Researcher: The target is a hotdog fold thioesterase from Actinomycetes: MTSEATYTPTPPPAEWENRTTPDGQLNDKCGIEVIDFNPARVVATMPVAGNLQPYGLMHGGASAVLAEAVGSTAAVLNSEPGTVSVGTQIIATHHRAVRSGVVTAVATPLHVGRTLKTFRVDITDEDGKLVCTAQLSAMTMPQAPGA

The starting design is a 94-residue minibinder: MSLKELEKIAKSSKDGMTKEEIEREFKELEEIVEKIQTIKGDYAKVSLREHNGFIRIAALVEKDGELKVVPKASKNARELLKLAKKWLEKKLKE

In silico complex, binder last:
Amino acid sequence: MTSEATYTPTPPPAEWENRTTPDGQLNDKCGIEVIDFNPARVVATMPVAGNLQPYGLMHGGASAVLAEAVGSTAAVLNSEPGTVSVGTQIIATHHRAVRSGVVTAVATPLHVGRTLKTFRVDITDEDGKLVCTAQLSAMTMPQAPGA
Amino acid sequence: MSLKELEKIAKSSKDGMTKEEIEREFKELEEIVEKIQTIKGDYAKVSLREHNGFIRIAALVEKDGELKVVPKASKNARELLKLAKKWLEKKLKE
């Protein structure tokens, strides 16, 4: 294993820390927090409370939002400076219901090309049981002039 | 952790834990995380947040290429802080 003696967590890009998006956007509404910005493995959590469907289970759409959030973060972290990455497809398969607590999403690369990037996202419950498997595809392109 | 987040956690917690107590105990967790990073060279992080009346903790450690995560939600901040402290102390000793 080549986990080096000095493993330094990868911080989010500096522009993300200085970016001022109004509070209360979709990630905030779902309670999503990205807690690890490693290009090889992005980790986020999301509470189940506030994200329920009518029968009291976590909404499958909330899982898709979480998967999009971590997959898009992974795409940006695997992109060269001066480019933008946008999601083009998300597929989510729901394996297990969850009624409460916190879910954890882990995004890992499946393919990191110059233009096309794909990521696997696994979402697990508090016991580590698989709740949802997703794949996000993203396209990387030059940043638009004037951006 | 921002002061605003700390206030939200204190207001939401059902166990009467004050923001000063929460801040102190979370700083203890951050100190353990720092020791895991500097002494053992392992990646580690801890996060405490409030959302919709629930408090959530997440602690993670990566050792030998294996990521371990403890996510937990509760209405009681003290319970979560104690859980994470015990878990992180164990990771520090491993």

How does it sit?

Modeller: The structures and binding outcomes here are all computed, with nothing measured experimentally. The binder lays three strands against the target's strands and neighbouring loops. Binder S47, R49 and R56 gather around target E33, while binder Y43, K45 and L60 meet the stretch at target I35 and D36. Binder E62 pairs with target R41, and binder K72 with target E126. Each variant is compared with the parent, meaning the best design so far.

Researcher: Binder P71, in the third strand, rests against target V102 and E126. What is the verdict on P71D?

Modeller: Strongly detrimental to predicted binding. The variant has no reliable placement on the target. Aspartate probably suffers from bringing a negative charge beside a nonpolar valine and an acidic glutamate.

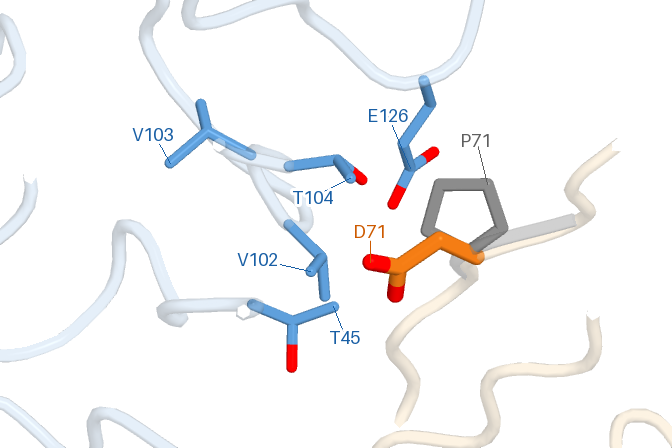
P71D overlaid on the parent's pose near target V102 and E126, with the old side chain gray, the new one orange and target residues blue. Throughout, dashed lines are the polar contacts of just the one model drawn; a bond that most other predictions lack is treated as absent in the text.

Researcher: Binder F54 touches target A49, and K72 has its salt bridge to target E126. Describe how predicted affinity responds to F54H+K72W.

Modeller: It falls, and the binding arrangement becomes uncertain. Tryptophan cannot supply lysine's charge, which may matter, but the histidine could also contribute.

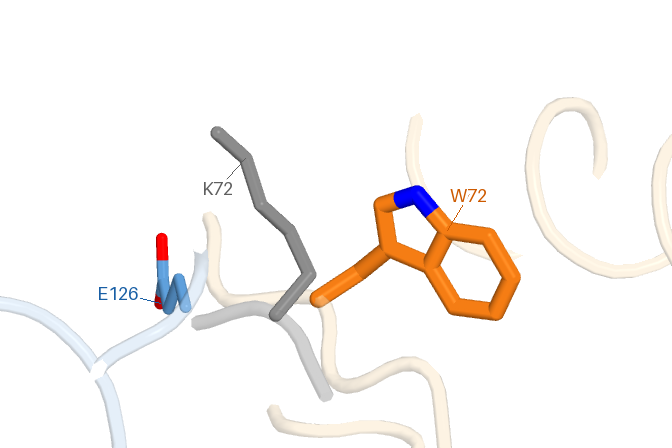
K72W overlaid on the parent's pose beside target E126.

Researcher: Binder L60, in the second strand, lies against target I35. Does L60V lose or gain affinity?

Modeller: It loses a great deal of predicted affinity, and no dependable pose emerges. Valine is still hydrophobic, so leucine's reach or shape seems to count.

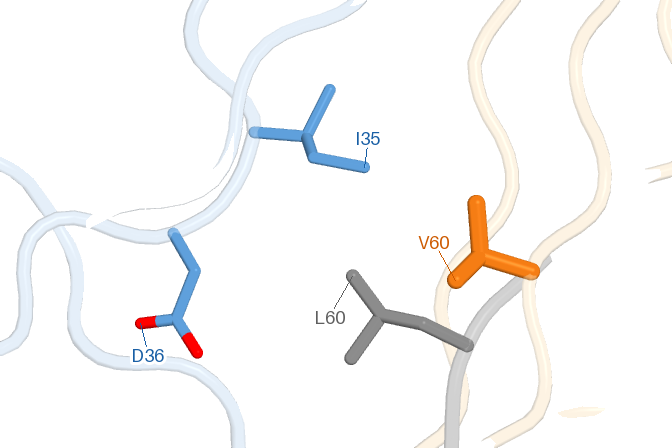
L60V beside target I35 and D36.

Researcher: Binder K45 hydrogen-bonds to the backbone of target I35, and E62 forms a salt bridge with target R41. How does K45R+E62L compare with the parent?

Modeller: It falls short in predicted affinity, with no clear docking position. Removing the acid that pairs with R41 is a plausible cause, though the bulkier arginine at binder position 45 may share the blame.

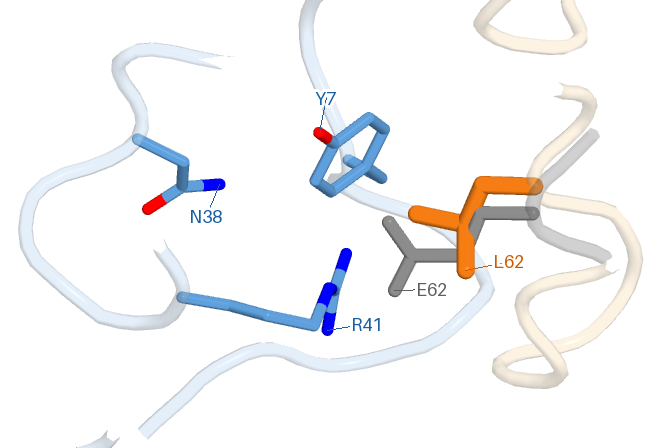
E62L near target Y7, N38 and R41.

Researcher: Binder N52 sits in a loop without a steady target contact, while K72 pairs with target E126. Briefly, N52T+K72R and binding?

Modeller: Predicted binding is impaired, and the new contacts cannot be assigned. Arginine keeps the charge, so either its shape fits less well or the loop prefers asparagine.

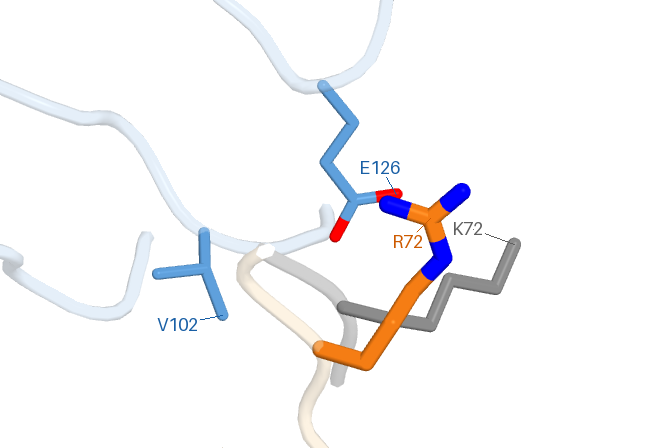
K72R near target V102 and E126.

Researcher: Binder A73, in the third strand, touches target G101 and hydrogen-bonds through its backbone to target E126. Verdict on A73S?

Modeller: Beneficial in the prediction, so this becomes the parent. Serine keeps the same contacts, while binder H51 loses its hydrogen bonds to the backbone of target D28 and G31. These contacts do not explain the gain.

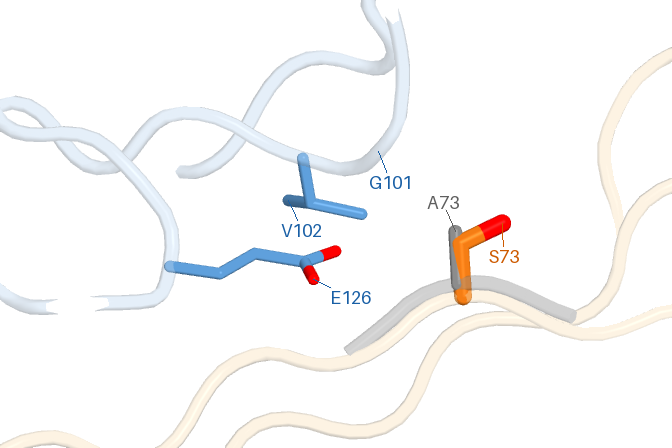
A73S beside target G101, V102 and E126.

Researcher: In this parent, binder R49 leans on target E33, and K72 still pairs with target E126. What happens to predicted affinity with R49K+K72E?

Modeller: It falls sharply, leaving no trustworthy pose. The new glutamate would probably repel E126, and lysine at 49 lacks arginine's broad, flat end group. Their effects cannot be separated here.

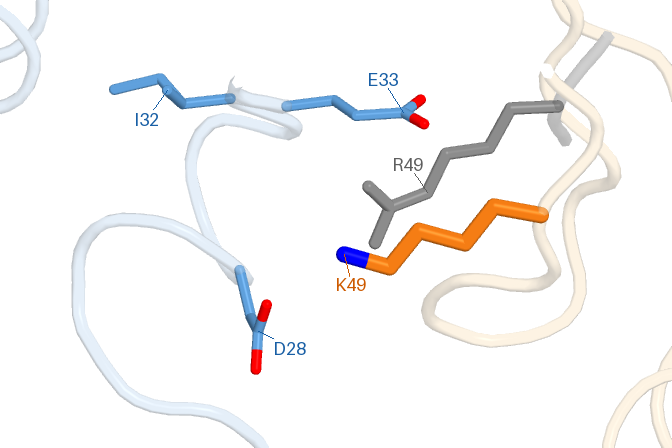
R49K near target D28, I32 and E33.

Researcher: R49N+L60K alters the binder residues lying against target E33 and I35, respectively. Is affinity lost or gained?

Modeller: A large loss is predicted, and the binder finds no settled position. Asparagine is shorter than arginine and uncharged, while lysine brings a charge to a hydrophobic contact. Either could be costly.

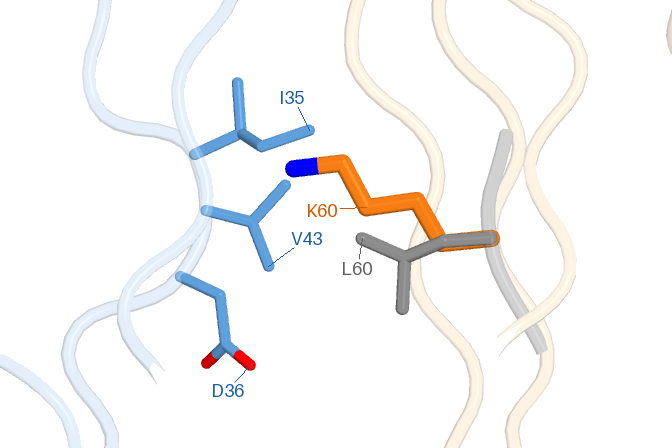
L60K overlaid on the parent's pose near target I35, D36 and V43.

Researcher: Binder H51 touches target G31 and P47, and L67 lies along target R41. How does H51M+L67I compare with the parent?

Modeller: It falls far short in modelled affinity, with its placement unresolved. Losing histidine's ring or moving leucine's branch point may spoil the fit.

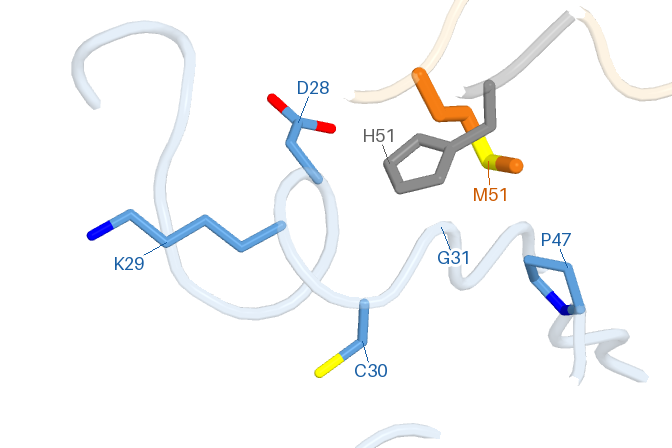
H51M near target K29, G31 and P47.

Researcher: Binder A58, in the second strand, only grazes target I35 and T45, and K72 bridges to target E126. Briefly, A58K+K72I and binding?

Modeller: Predicted binding is severely impaired, with no credible pose. A long, charged lysine may not fit where alanine sits, and isoleucine cannot form the salt bridge.

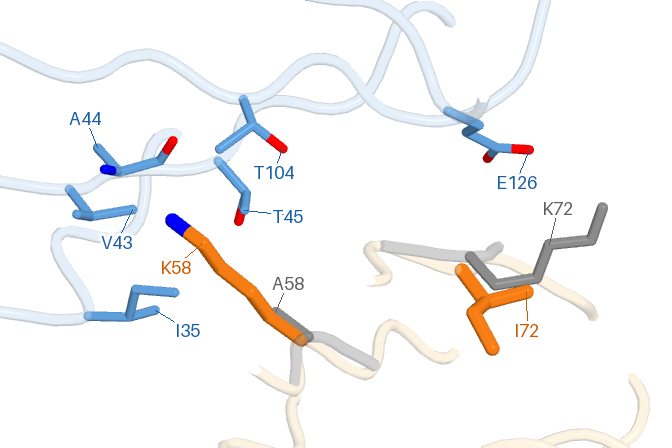
A58K+K72I overlaid on the parent's pose near target I35, T45 and E126.

Researcher: Binder M1 has no steady target contact. R56, in the second strand, forms a salt bridge with target E33, hydrogen-bonds to target T45 and the G31 backbone, and touches target V102. Verdict on M1L+R56I?

Modeller: Beneficial for predicted binding, and both changes carry forward. Binder L1 makes no lasting contact, while I56 nestles against target P47 and V102. Binder R49 picks up a hydrogen bond to the target G31 backbone, and binder V69 meets target T104. Meanwhile, binder P71 and S73 let go of target E126, and S73 also leaves target G101. Isoleucine plausibly suits this nonpolar patch while R49 takes over some polar work, though R56I is not tested alone.

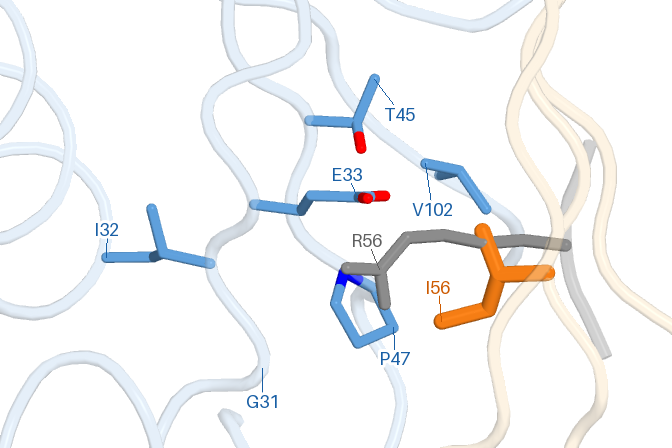
R56I among target G31, E33, T45, P47 and V102.

Researcher: Binder F54 rests on target A49, and A84, in the third helix, has no steady target contact. Describe the effect of F54L+A84G on predicted affinity.

Modeller: It rises, making this the parent. Binder L54 just brushes target P47 and A49, and G84 stays out of steady contact. Binder L60 gains contact with target D36, while binder K45 stops leaning on target I35. The smaller leucine may let the strands settle differently, but neither change can take sole credit.

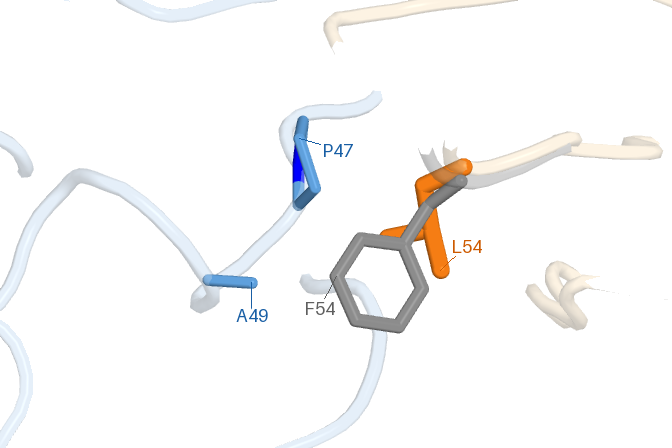
F54L beside target P47 and A49.

Researcher: Binder K4, in the first helix, has no steady target contact, and A58 now sits against target I35. Does K4R+A58G lose or gain affinity?

Modeller: It loses heavily in the prediction. Neither new residue holds a target contact. The likelier cause is glycine, which removes the methyl group touching I35 and tends to destabilize strands, although K4R is not ruled out.

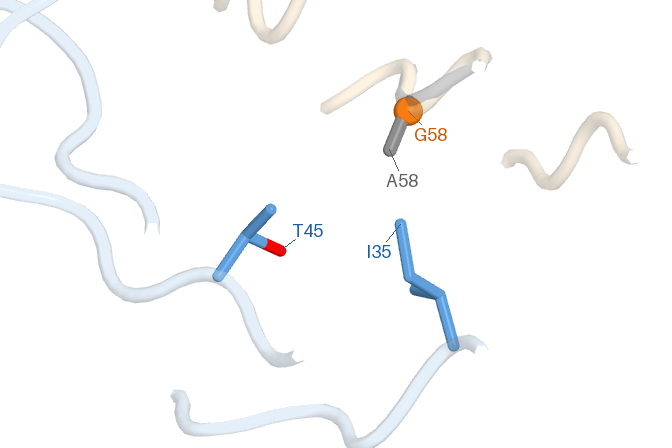
A58G beside target I35 and T45.

Researcher: Binder E62 pairs with target R41, and V69, in the third strand, touches target T104. How does E62N+V69S compare with the parent?

Modeller: Its predicted affinity is far lower. Binder N62 touches target Y7 and has no salt bridge, S69 hardly reaches target T104, and binder Y43 loses its hydrogen bond to target D36. Lost charge pairing and looser packing may both contribute.

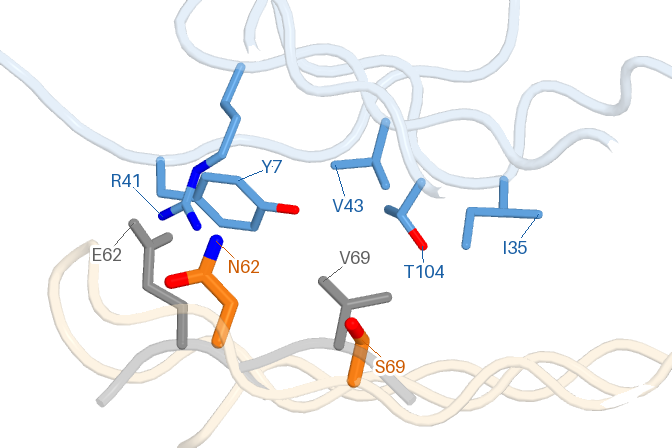
E62N+V69S near target Y7, R41 and T104.

Researcher: Binder E62 and L67 both meet target R41, by charge and by packing, respectively. Briefly, E62Q+L67E and binding?

Modeller: Predicted binding is greatly impaired. Binder Q62 hydrogen-bonds to target Y7. E67 lies along target R41 and takes over the salt bridge, but comes close to the acidic target D36. Binder L60 loses contact with D36, while binder K45 regains target I35. Repulsion may be why the relocated salt bridge fails to compensate.

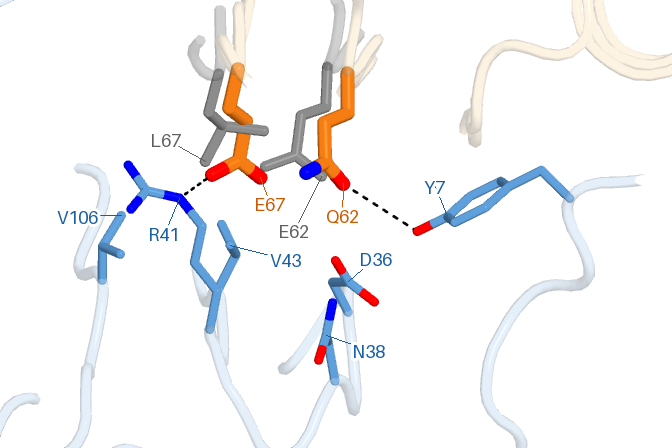
E62Q+L67E near target Y7, D36 and R41.

Researcher: Binder G41 is a loop residue without a steady target contact, and K72 pairs with target E126. Verdict on G41P+K72I?

Modeller: Highly detrimental to predicted binding, with no convincing placement. Isoleucine removes the charge facing E126, and proline may strain a loop that relies on glycine's flexibility.

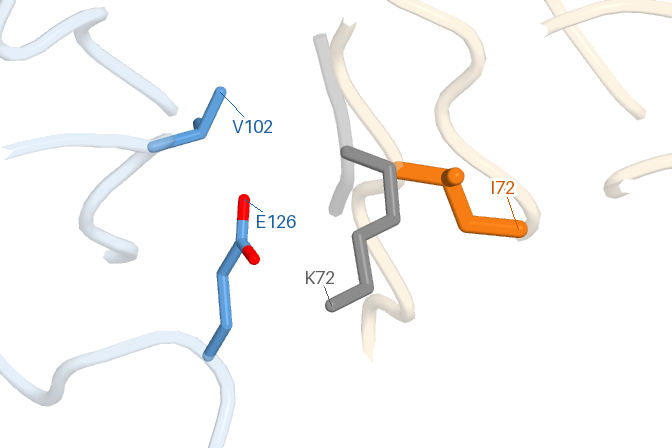
K72I near target V102 and E126.

Researcher: Which design is best overall?

Modeller: The one carrying M1L+F54L+R56I+A73S+A84G. It is predicted to bind far better than the start, and its interface is modelled with confidence: LSLKELEKIAKSSKDGMTKEEIEREFKELEEIVEKIQTIKGDYAKVSLREHNGLIIIAALVEKDGELKVVPKSSKNARELLKLGKKWLEKKLKE

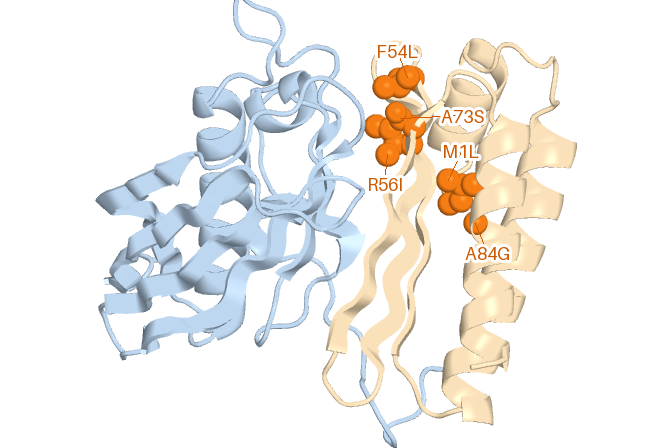
The whole final complex, with the target pale blue, the binder pale orange and side chains that differ from the start as orange spheres.

Researcher: What does this target want from a binder?

Modeller: The predictions favor strands with closely fitted nonpolar side chains. Binder A58 and L60 cover target I35, I56 meets target P47 and V102, P71 also meets V102, and V69 touches target T104. They also favor serine over alanine at binder position 73, and possibly leucine at 54.

Around that patch, they favor complementary polar groups: binder S47 and R49 for target E33, Y43 and K45 for target D36, E62 beside the nonpolar L67 for target R41, and K72 for target E126. Binder H51 rests against target K29 and G31.

The clearest things to avoid in the binder are aspartate at 71 and the shorter valine at 60, each tested alone. Paired changes argue less directly against glycine or lysine at 58, an acid at 67, and replacing R49, H51, E62, V69 or K72. Keeping a side chain's general chemistry may not be enough, since its length and shape appear to matter too.